The target is a YlxR domain-containing protein from Synergistales: MMTKRRPRTCVACKTEKPKKELIRVVRSPEGHVYVDPTGKGQGRGAYVCSDQNCIEQAKKKDILSKALRTKVPAEIYEDLSQKLGESGNAGQ

The starting binder is an antibody Fv: VH: QVQLVQSGAEVKKPGASVKVSCKASGYSVDFSIFHWVRQAPGQGLEWMGYIFLGNDRTKYNEKFKGKATMTSDTSASTAYMELSSLRSDDTAVYYCARLDTQSPSDTYWGQGTTVTVSS VL: DIVMTQSPSTLSASVGDRVTITCKASQSINNYLAWYQQKPGKAPKLLISDASSLASGVPSRFSGSGSGTEFTLTISSLQPDDFATYFCQQYRDLPLTFGQGTKLEIK

Computed backbone of the complex, before any changes:
Amino acid sequence: MMTKRRPRTCVACKTEKPKKELIRVVRSPEGHVYVDPTGKGQGRGAYVCSDQNCIEQAKKKDILSKALRTKVPAEIYEDLSQKLGESGNAGQ
Amino acid sequence: QVQLVQSGAEVKKPGASVKVSCKASGYSVDFSIFHWVRQAPGQGLEWMGYIFLGNDRTKYNEKFKGKATMTSDTSASTAYMELSSLRSDDTAVYYCARLDTQSPSDTYWGQGTTVTVSS
Amino acid sequence: DIVMTQSPSTLSASVGDRVTITCKASQSINNYLAWYQQKPGKAPKLLISDASSLASGVPSRFSGSGSGTEFTLTISSLQPDDFATYFCQQYRDLPLTFGQGTKLEIK
């Protein structure tokens, strides 16, 4: 039986999307929070749209901290925004 | 356990450059954010920016763009900061640090590197 | 940028005194605030994170309180080892910013 890839929900806009339209943020078993481009990092994960508005809302409302059950540093939100620029949203 | 060890003190003339190193030991650096903070003599702390070891992404305080360049060698667990076109008001102690933590065990400061710029 | 303003700039006190240092943020930083102690020639040492969480190995006479824009560090009974400079730091937004410091001196 084939296993279909399951969509994930953006924590900010609460919309289901294919994982390729989302950026994963993970808390490792050691407690480190990082942006996981592979989707394969070990630990508790949460997803946010590849979209600046969703990233800003997640920061403003502290949504990723609740989803990961740990405080998410401002540097992680900055890394999300920089990664968005690397994926072809040039000029922003 | 975890240590951030910085390179030794430097005395430079105006117009020169200096490269400060910060080596981490006692843990994996794959997901580490290394901040640089300066302290001029008798003054407070001023955040300069950070580098992610592993992906080399940086963020600079706008005040230090063009002055500071942050790089890393992840295989050596080392972060670097180069200061260019040194002036006498660049005289300070420069710290590397992990400032970003939910746990006290994840907050570490290097011992500081004194850079003195004098003619 | 979020400006962090400490008061007082200098505080004179005696061993055994209770002291309070205040830090104000120019906008809400929720509880994203740390307190550091720094002695001459040494790197800062973390005392308090998340406004009120005592760092490991820090004596219980240190405590932190506040949220939003106003925060305090309290030392309930000063010891000789506590004479140092104290900084608050916000980590809600970039750039990360520090208060200008409070020098605690022996009276």

Numbering is sequential along each chain. All structures and binding outcomes here are computed, not measured.

The site centres on a target helix bearing the acidic Glu75, Glu78 and Asp79, faced mainly by the heavy chain. The light chain meets a more basic patch, where target Lys59, Lys60 and Lys71 accompany Asp62. Each variant is made from the best design so far, the parent sequence.

## Variant 1

The edits are heavy-chain Y27R+R57Q. Tyr27 in CDR-H1 has no stable contact; Arg57 in CDR-H2 forms salt bridges with target Asp79 and Glu86 but lies near the like-charged Lys83. Should the pair be adopted, the target is predicted to be held more weakly. No reliable pose emerges, possibly because those bridges are lost.

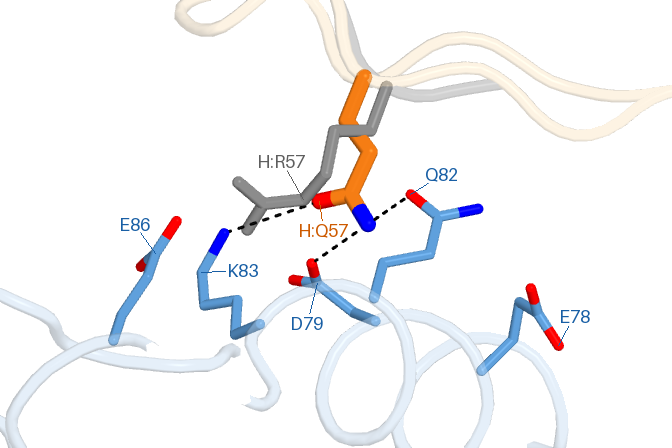
Heavy-chain R57Q near target Asp79, Lys83 and Glu86, with the old side chain gray, the new orange and target residues blue. Only one of the repeated predictions is pictured each time, with dashes for its possible hydrogen bonds; the discussion ignores those that don't recur across predictions.

## Variant 2

Heavy-chain F31L+R57E+D100Y changes Phe31, which rests against target Tyr34, the bridging Arg57, and CDR-H3 Asp100, which has no lasting contact. Where these edits are made, predicted affinity drops sharply. The complex is unresolved; a glutamate facing target Asp79 and Glu86 plausibly turns attraction into repulsion.

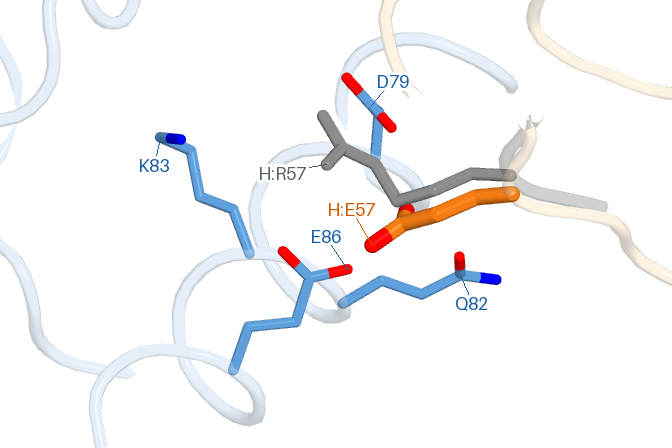
Heavy-chain R57E overlaid on the parent pose, near target Asp79 and Glu86.

## Variant 3

Heavy-chain R57Q+D106Y replaces the same arginine and CDR-H3 Asp106, which grazes target His32. The binder bearing both is modelled to engage the target far less tightly than the parent sequence does. Its placement is uncertain, and lost salt bridges may again contribute.

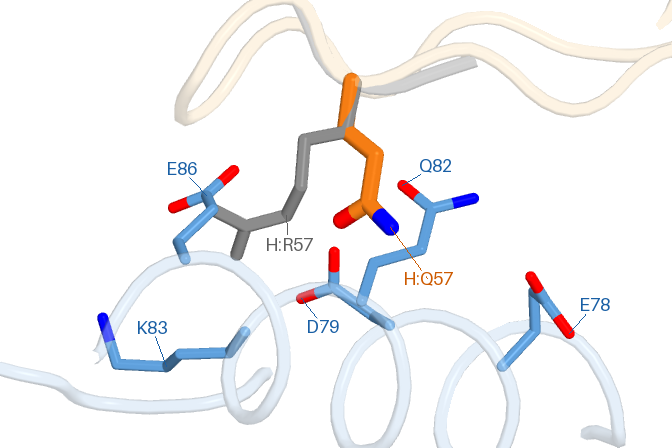
Heavy-chain R57Q overlaid on the parent pose, near target Asp79 and Glu86.

## Variant 4

Heavy-chain Q102E+T107L accompanies light-chain D93S. In CDR-H3, Gln102 contacts target Thr70 and Lys71, while Thr107 has no regular partner; CDR-L3 Asp93 pairs with target Lys59. This variant is predicted to bind much less avidly. Without a dependable pose, removal of that charge pair is only one candidate cause.

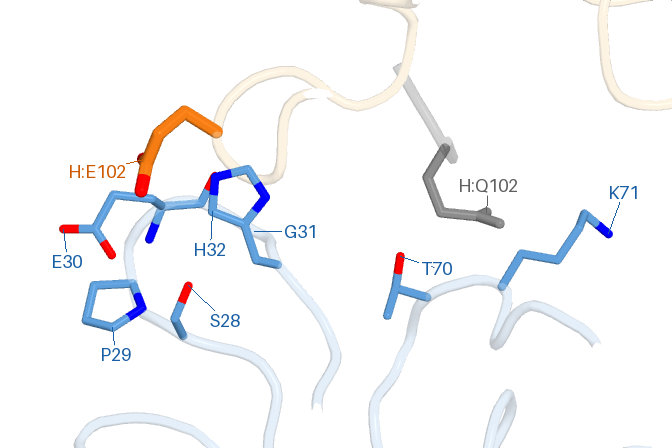
Heavy-chain Q102E overlaid on the parent pose, near target Thr70 and Lys71.

## Variant 5

Heavy-chain G54E+Q102R alters Gly54, which lacks stable contacts, and Gln102, which hydrogen-bonds to the target Lys71 backbone. The expected effect is that binding gets neither stronger nor weaker, so the parent sequence stays. Heavy-chain Arg102 bonds to the target Gly31 backbone and lies against Lys71 and Pro73. Heavy-chain Glu54 remains unengaged, and Phe52 gains contact with target Glu75. New contacts seem to balance the old.

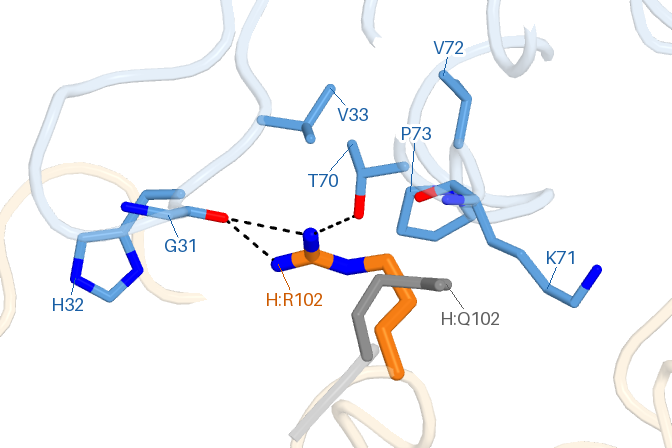
Heavy-chain Q102R near target Gly31, Lys71 and Pro73.

## Variant 6

Heavy-chain F52E replaces a ring lying on target Ile76 and Asp79; light-chain D50L replaces a CDR-L2 residue against target Lys71. Should both be adopted, the target is expected to be held far more weakly. No clear pose forms. Putting a carboxylate between a hydrophobic residue and an acid is probably costly.

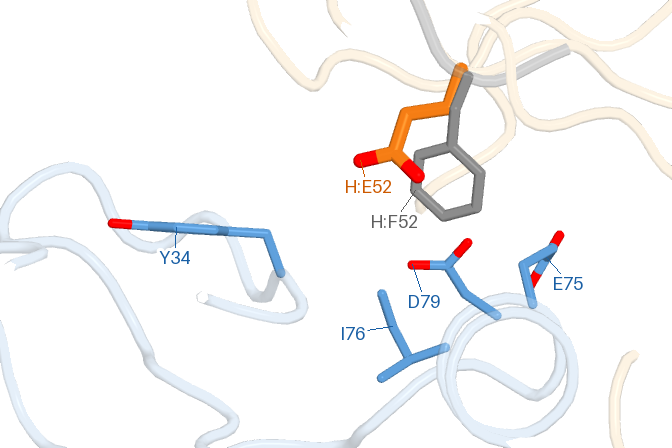
Heavy-chain F52E overlaid on the parent pose, near target Ile76 and Asp79.

## Variant 7

Heavy-chain R57G+K59R changes Arg57, paired with target Asp79 and Glu86, and heavy-chain Lys59, paired with target Glu78. Where both edits are made, computed affinity falls steeply. The docking is unreliable. Arginine keeps the charge at position 59, so glycine's missing side chain and added flexibility are the likelier suspects.

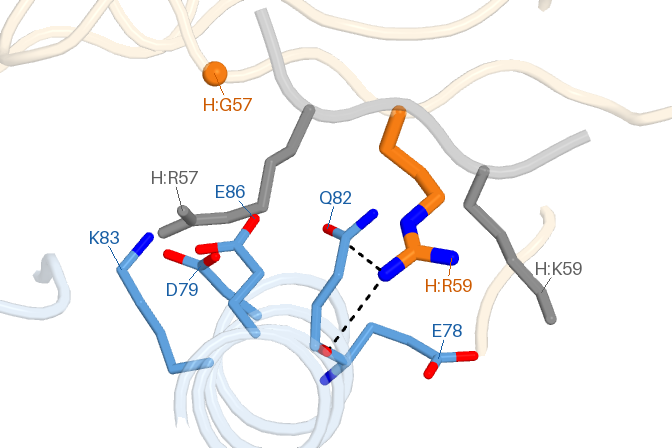
Heavy-chain R57G+K59R near target Glu78, Asp79 and Glu86.

## Variant 8

Heavy-chain F31M+F52M replaces the rings on target Tyr34, Ile76 and Asp79, and light-chain D93N neutralizes the partner of target Lys59. This binder is predicted to engage about as tightly as the parent sequence, which is retained. Heavy-chain Met31 disengages and Met52 keeps only target Asp79. Light-chain Asn93 merely brushes the target, and Leu94 leaves target Glu75. These thinner contacts do not explain the tie.

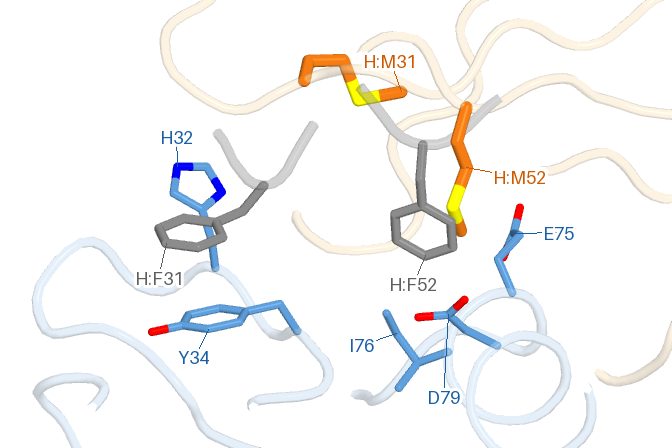
Heavy-chain F31M+F52M near target Tyr34, Ile76 and Asp79.

## Variant 9

Heavy-chain R98T changes a CDR-H3 residue skimming target His32; light-chain D93V changes the one bridging to target Lys59. This variant is expected to bind less avidly. No trustworthy pose appears, and since variant 8 tolerates losing that bridge, its loss alone is a doubtful explanation.

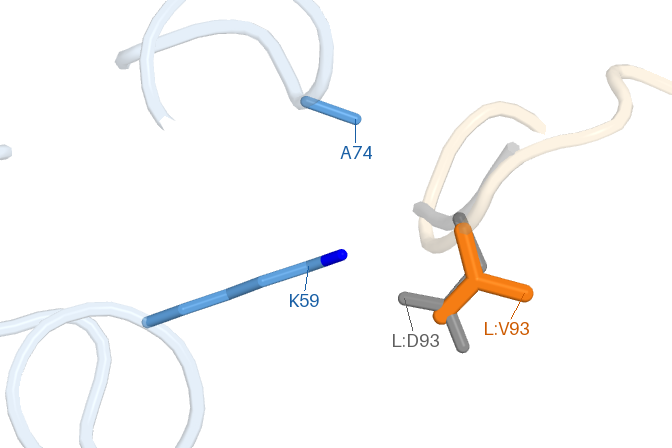
Light-chain D93V overlaid on the parent pose, near target Lys59 and Ala74.

## Variant 10

Heavy-chain Y27R+R57S revisits the unengaged Tyr27 and bridging Arg57, while light-chain L96R replaces a CDR-L3 leucine just reaching target Glu75. The predicted effect is that binding gets stronger, and this becomes the parent sequence.

Light-chain Arg96 forms a salt bridge with target Glu75, heavy-chain Ser57 hydrogen-bonds to target Asp79, and heavy-chain Arg27 stays unengaged. Heavy-chain His35 loses its hydrogen bond to target Glu75, and light-chain Asp50 loosens from target Lys71. The new bridge may outweigh these losses, while serine may ease repulsion from target Lys83, though neither edit is tested alone.

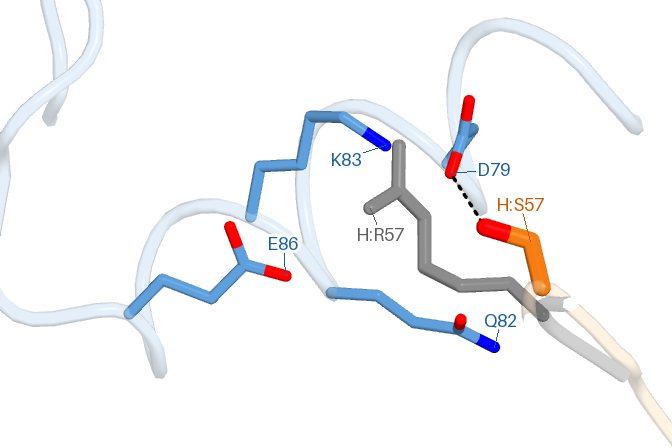
Heavy-chain R57S near target Asp79 and Lys83.

## Variant 11

Heavy-chain S103R+T107L changes two CDR-H3 residues without lasting contacts, and light-chain R96W replaces the new partner of target Glu75. Should these be adopted, the modelled hold on the target will be far weaker. The pose is undetermined; bulky, neutral tryptophan probably serves that carboxylate poorly.

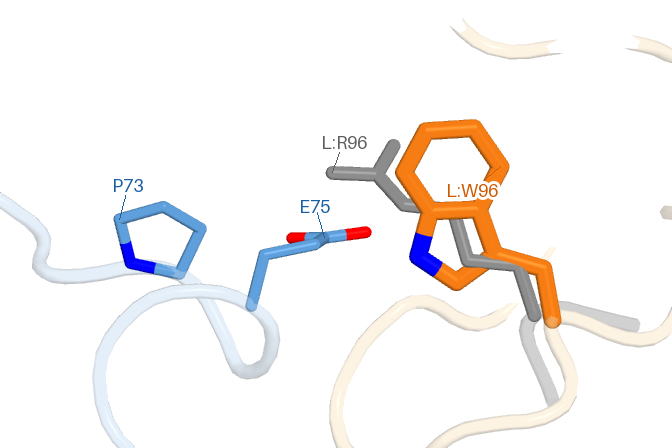
Light-chain R96W overlaid on the parent pose, near target Pro73 and Glu75.

## Variant 12

Light-chain Y91M+R96K alters Tyr91, which grazes target Ala74, and the arginine bridging to target Glu75. Where both are made, predicted affinity plunges. No convincing complex results. Lysine keeps the charge but may lack arginine's reach and hydrogen-bonding geometry; losing the tyrosine could also matter.

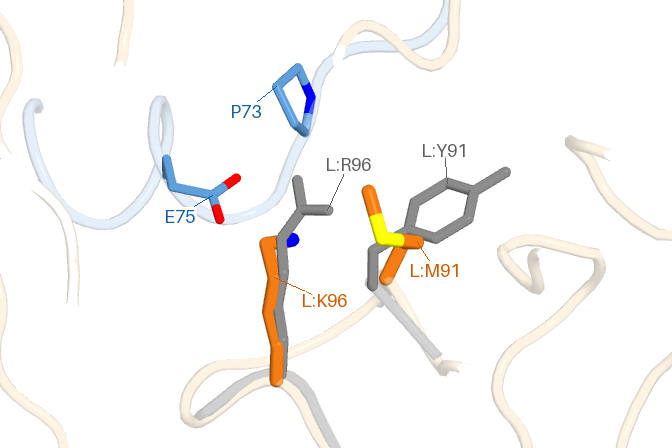
Light-chain Y91M+R96K overlaid on the parent pose, near target Pro73 and Glu75.

## Variant 13

Heavy-chain Q102S joins light-chain D50Q+R96K. The old residues respectively lean on target Thr70, brush Lys71 and pair with Glu75. This binder is computed to engage far less tightly than the parent sequence. It finds no settled pose, and the edit shared with variant 12 suggests that charge alone is insufficient at light-chain position 96.

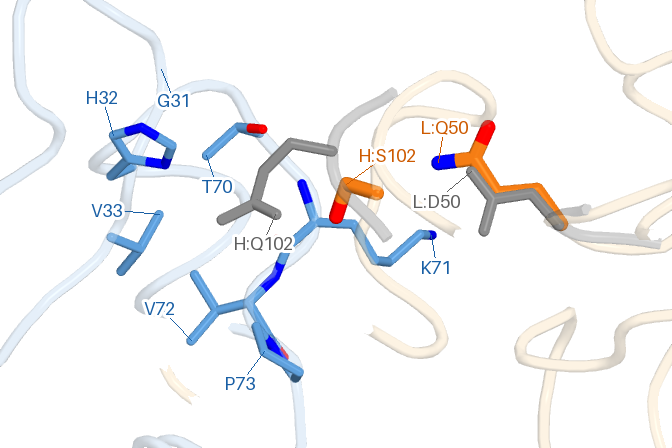
Heavy-chain Q102S and light-chain D50Q overlaid on the parent pose, near target Thr70 and Lys71.

## Variant 14

Light-chain Y32D+R96Y replaces that arginine and CDR-L1 Tyr32, which hydrogen-bonds to target Asp62 and Ser65 and lies against Lys71. This variant is predicted to bind far less avidly. Its orientation is unclear, but tyrosine cannot keep the salt bridge, and aspartate may repel target Asp62.

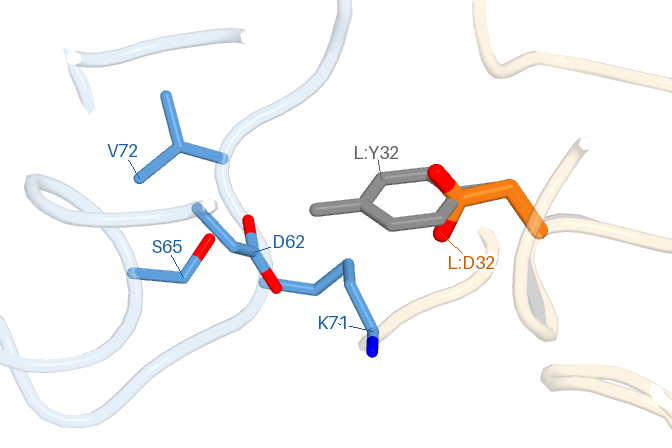
Light-chain Y32D overlaid on the parent pose, near target Asp62, Ser65 and Lys71.

## Variant 15

Heavy-chain Q102N shortens the side chain on target Thr70; light-chain Y32H changes the ring meeting target Asp62, Ser65 and Lys71. The expected effect is weaker binding. The binder adopts a different pose, with heavy-chain Asn102 grazing target Pro29 and light-chain His32 lacking a stable partner. The tyrosine may help fix the orientation.

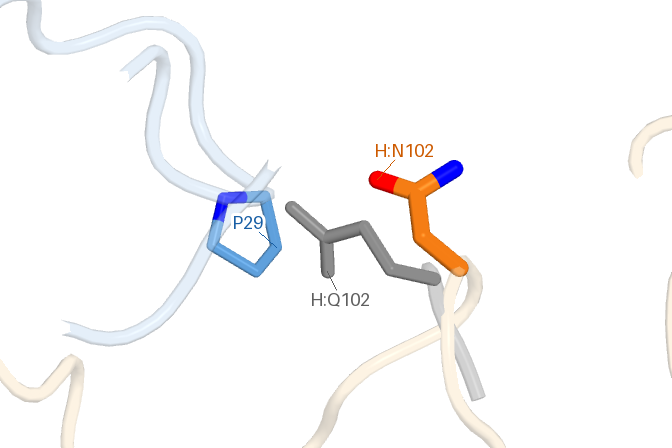
Heavy-chain Q102N near target Pro29, with the parent overlaid on the new pose.

## Variant 16

Heavy-chain S57N changes the serine bonded to target Asp79. Light-chain R92K+D93S changes an arginine bonded to the backbone of target Lys59 and Lys60, and the aspartate paired with that Lys59. Should all be adopted, the target is predicted to be held more weakly.

Both new light-chain residues only skim target Ala74. Heavy-chain Asn57 keeps the bond to target Asp79, heavy-chain Arg98 gains one to target His32, and light-chain Asp50 returns to target Lys71. Apparently these cannot offset the lost CDR-L3 grip.

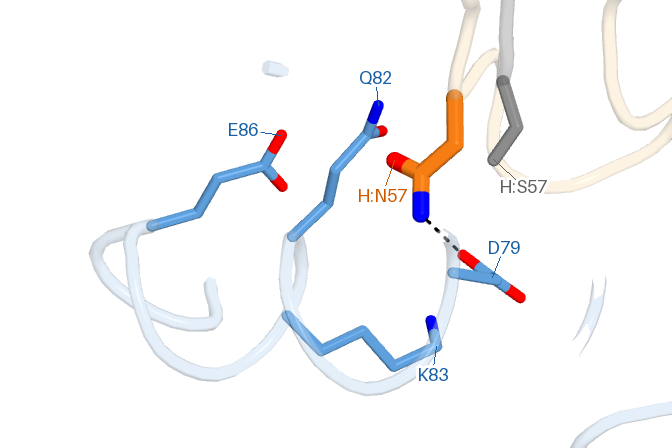
Heavy-chain S57N near target Asp79 and Lys83.

## Variant 17

Heavy-chain Q102L+D106Y replaces the glutamine on target Thr70 and an aspartate now without steady contact. The binder bearing both is predicted to engage far more tightly, and becomes the parent sequence.

Neither new residue touches the target consistently. Instead, heavy-chain Leu99, Thr101 and Phe52 gain packing against target Pro73, Gly31 and Glu75, respectively, suggesting that CDR-H3 settles more closely. Variant 3 also carries D106Y, so any benefit from that edit depends on context.

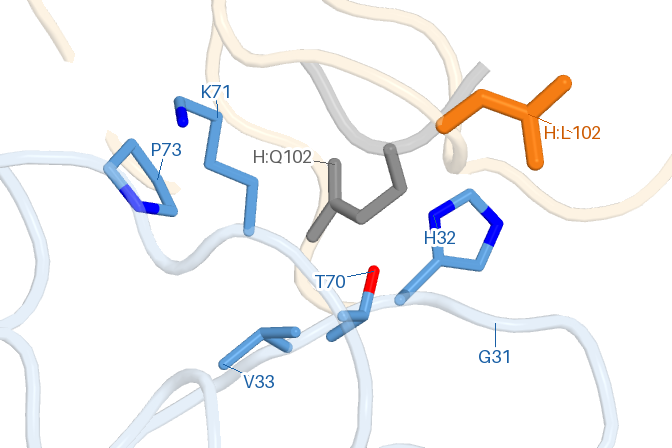
Heavy-chain Q102L near target Gly31, Thr70 and Pro73.

## Variant 18

Heavy-chain S57H changes a serine now bonded to target Asp79 and Lys83. Light-chain Y32E+D93E changes the tyrosine on target Asp62 and Lys71 and the partner of target Lys59. Where these are made, modelled affinity falls sharply. No credible pose remains; an acid facing target Asp62 is again a plausible cause.

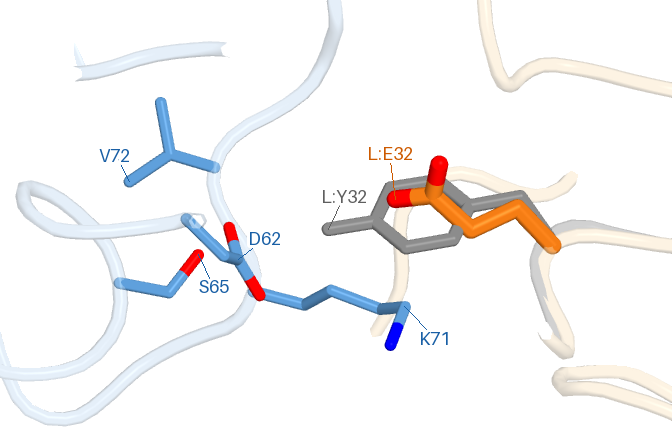
Light-chain Y32E overlaid on the parent pose, near target Asp62 and Lys71.

## The resulting design

Variant 17 is the best overall, with far stronger predicted binding than the start and a confidently modelled interface. It carries heavy-chain Y27R+R57S+Q102L+D106Y and light-chain L96R.

Its sequence: VH: QVQLVQSGAEVKKPGASVKVSCKASGRSVDFSIFHWVRQAPGQGLEWMGYIFLGNDSTKYNEKFKGKATMTSDTSASTAYMELSSLRSDDTAVYYCARLDTLSPSYTYWGQGTTVTVSS VL: DIVMTQSPSTLSASVGDRVTITCKASQSINNYLAWYQQKPGKAPKLLISDASSLASGVPSRFSGSGSGTEFTLTISSLQPDDFATYFCQQYRDLPRTFGQGTKLEIK

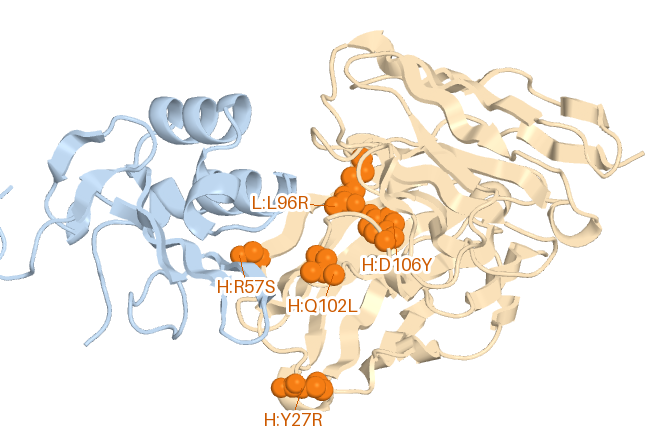
The final complex, target pale blue and binder pale orange, with side chains changed from the start as orange spheres.

## What the target wants

Along the acidic helix, the predictions favor arginine at light-chain 96 for target Glu75, alongside heavy-chain Lys59 for target Glu78. Heavy-chain 52 suits a hydrophobic side chain. With that arginine present, heavy-chain 57 suits a small, neutral polar residue able to bond to both target Asp79 and Lys83.

At the basic patch, they favor keeping light-chain Tyr32 against target Asp62 and Lys71, and light-chain Arg92 on the target backbone. Light-chain Asp93 adds a salt bridge, though asparagine is tolerated in one combination. In CDR-H3, leucine at 102 together with tyrosine at 106 is favored, apparently through their neighbours' packing.

The predictions disfavor acids at heavy-chain 52 or 57 and light-chain 32, all of which face target acids, and every tested replacement of light-chain Arg96, even lysine. Because each variant combines edits, these single-position preferences remain inferences.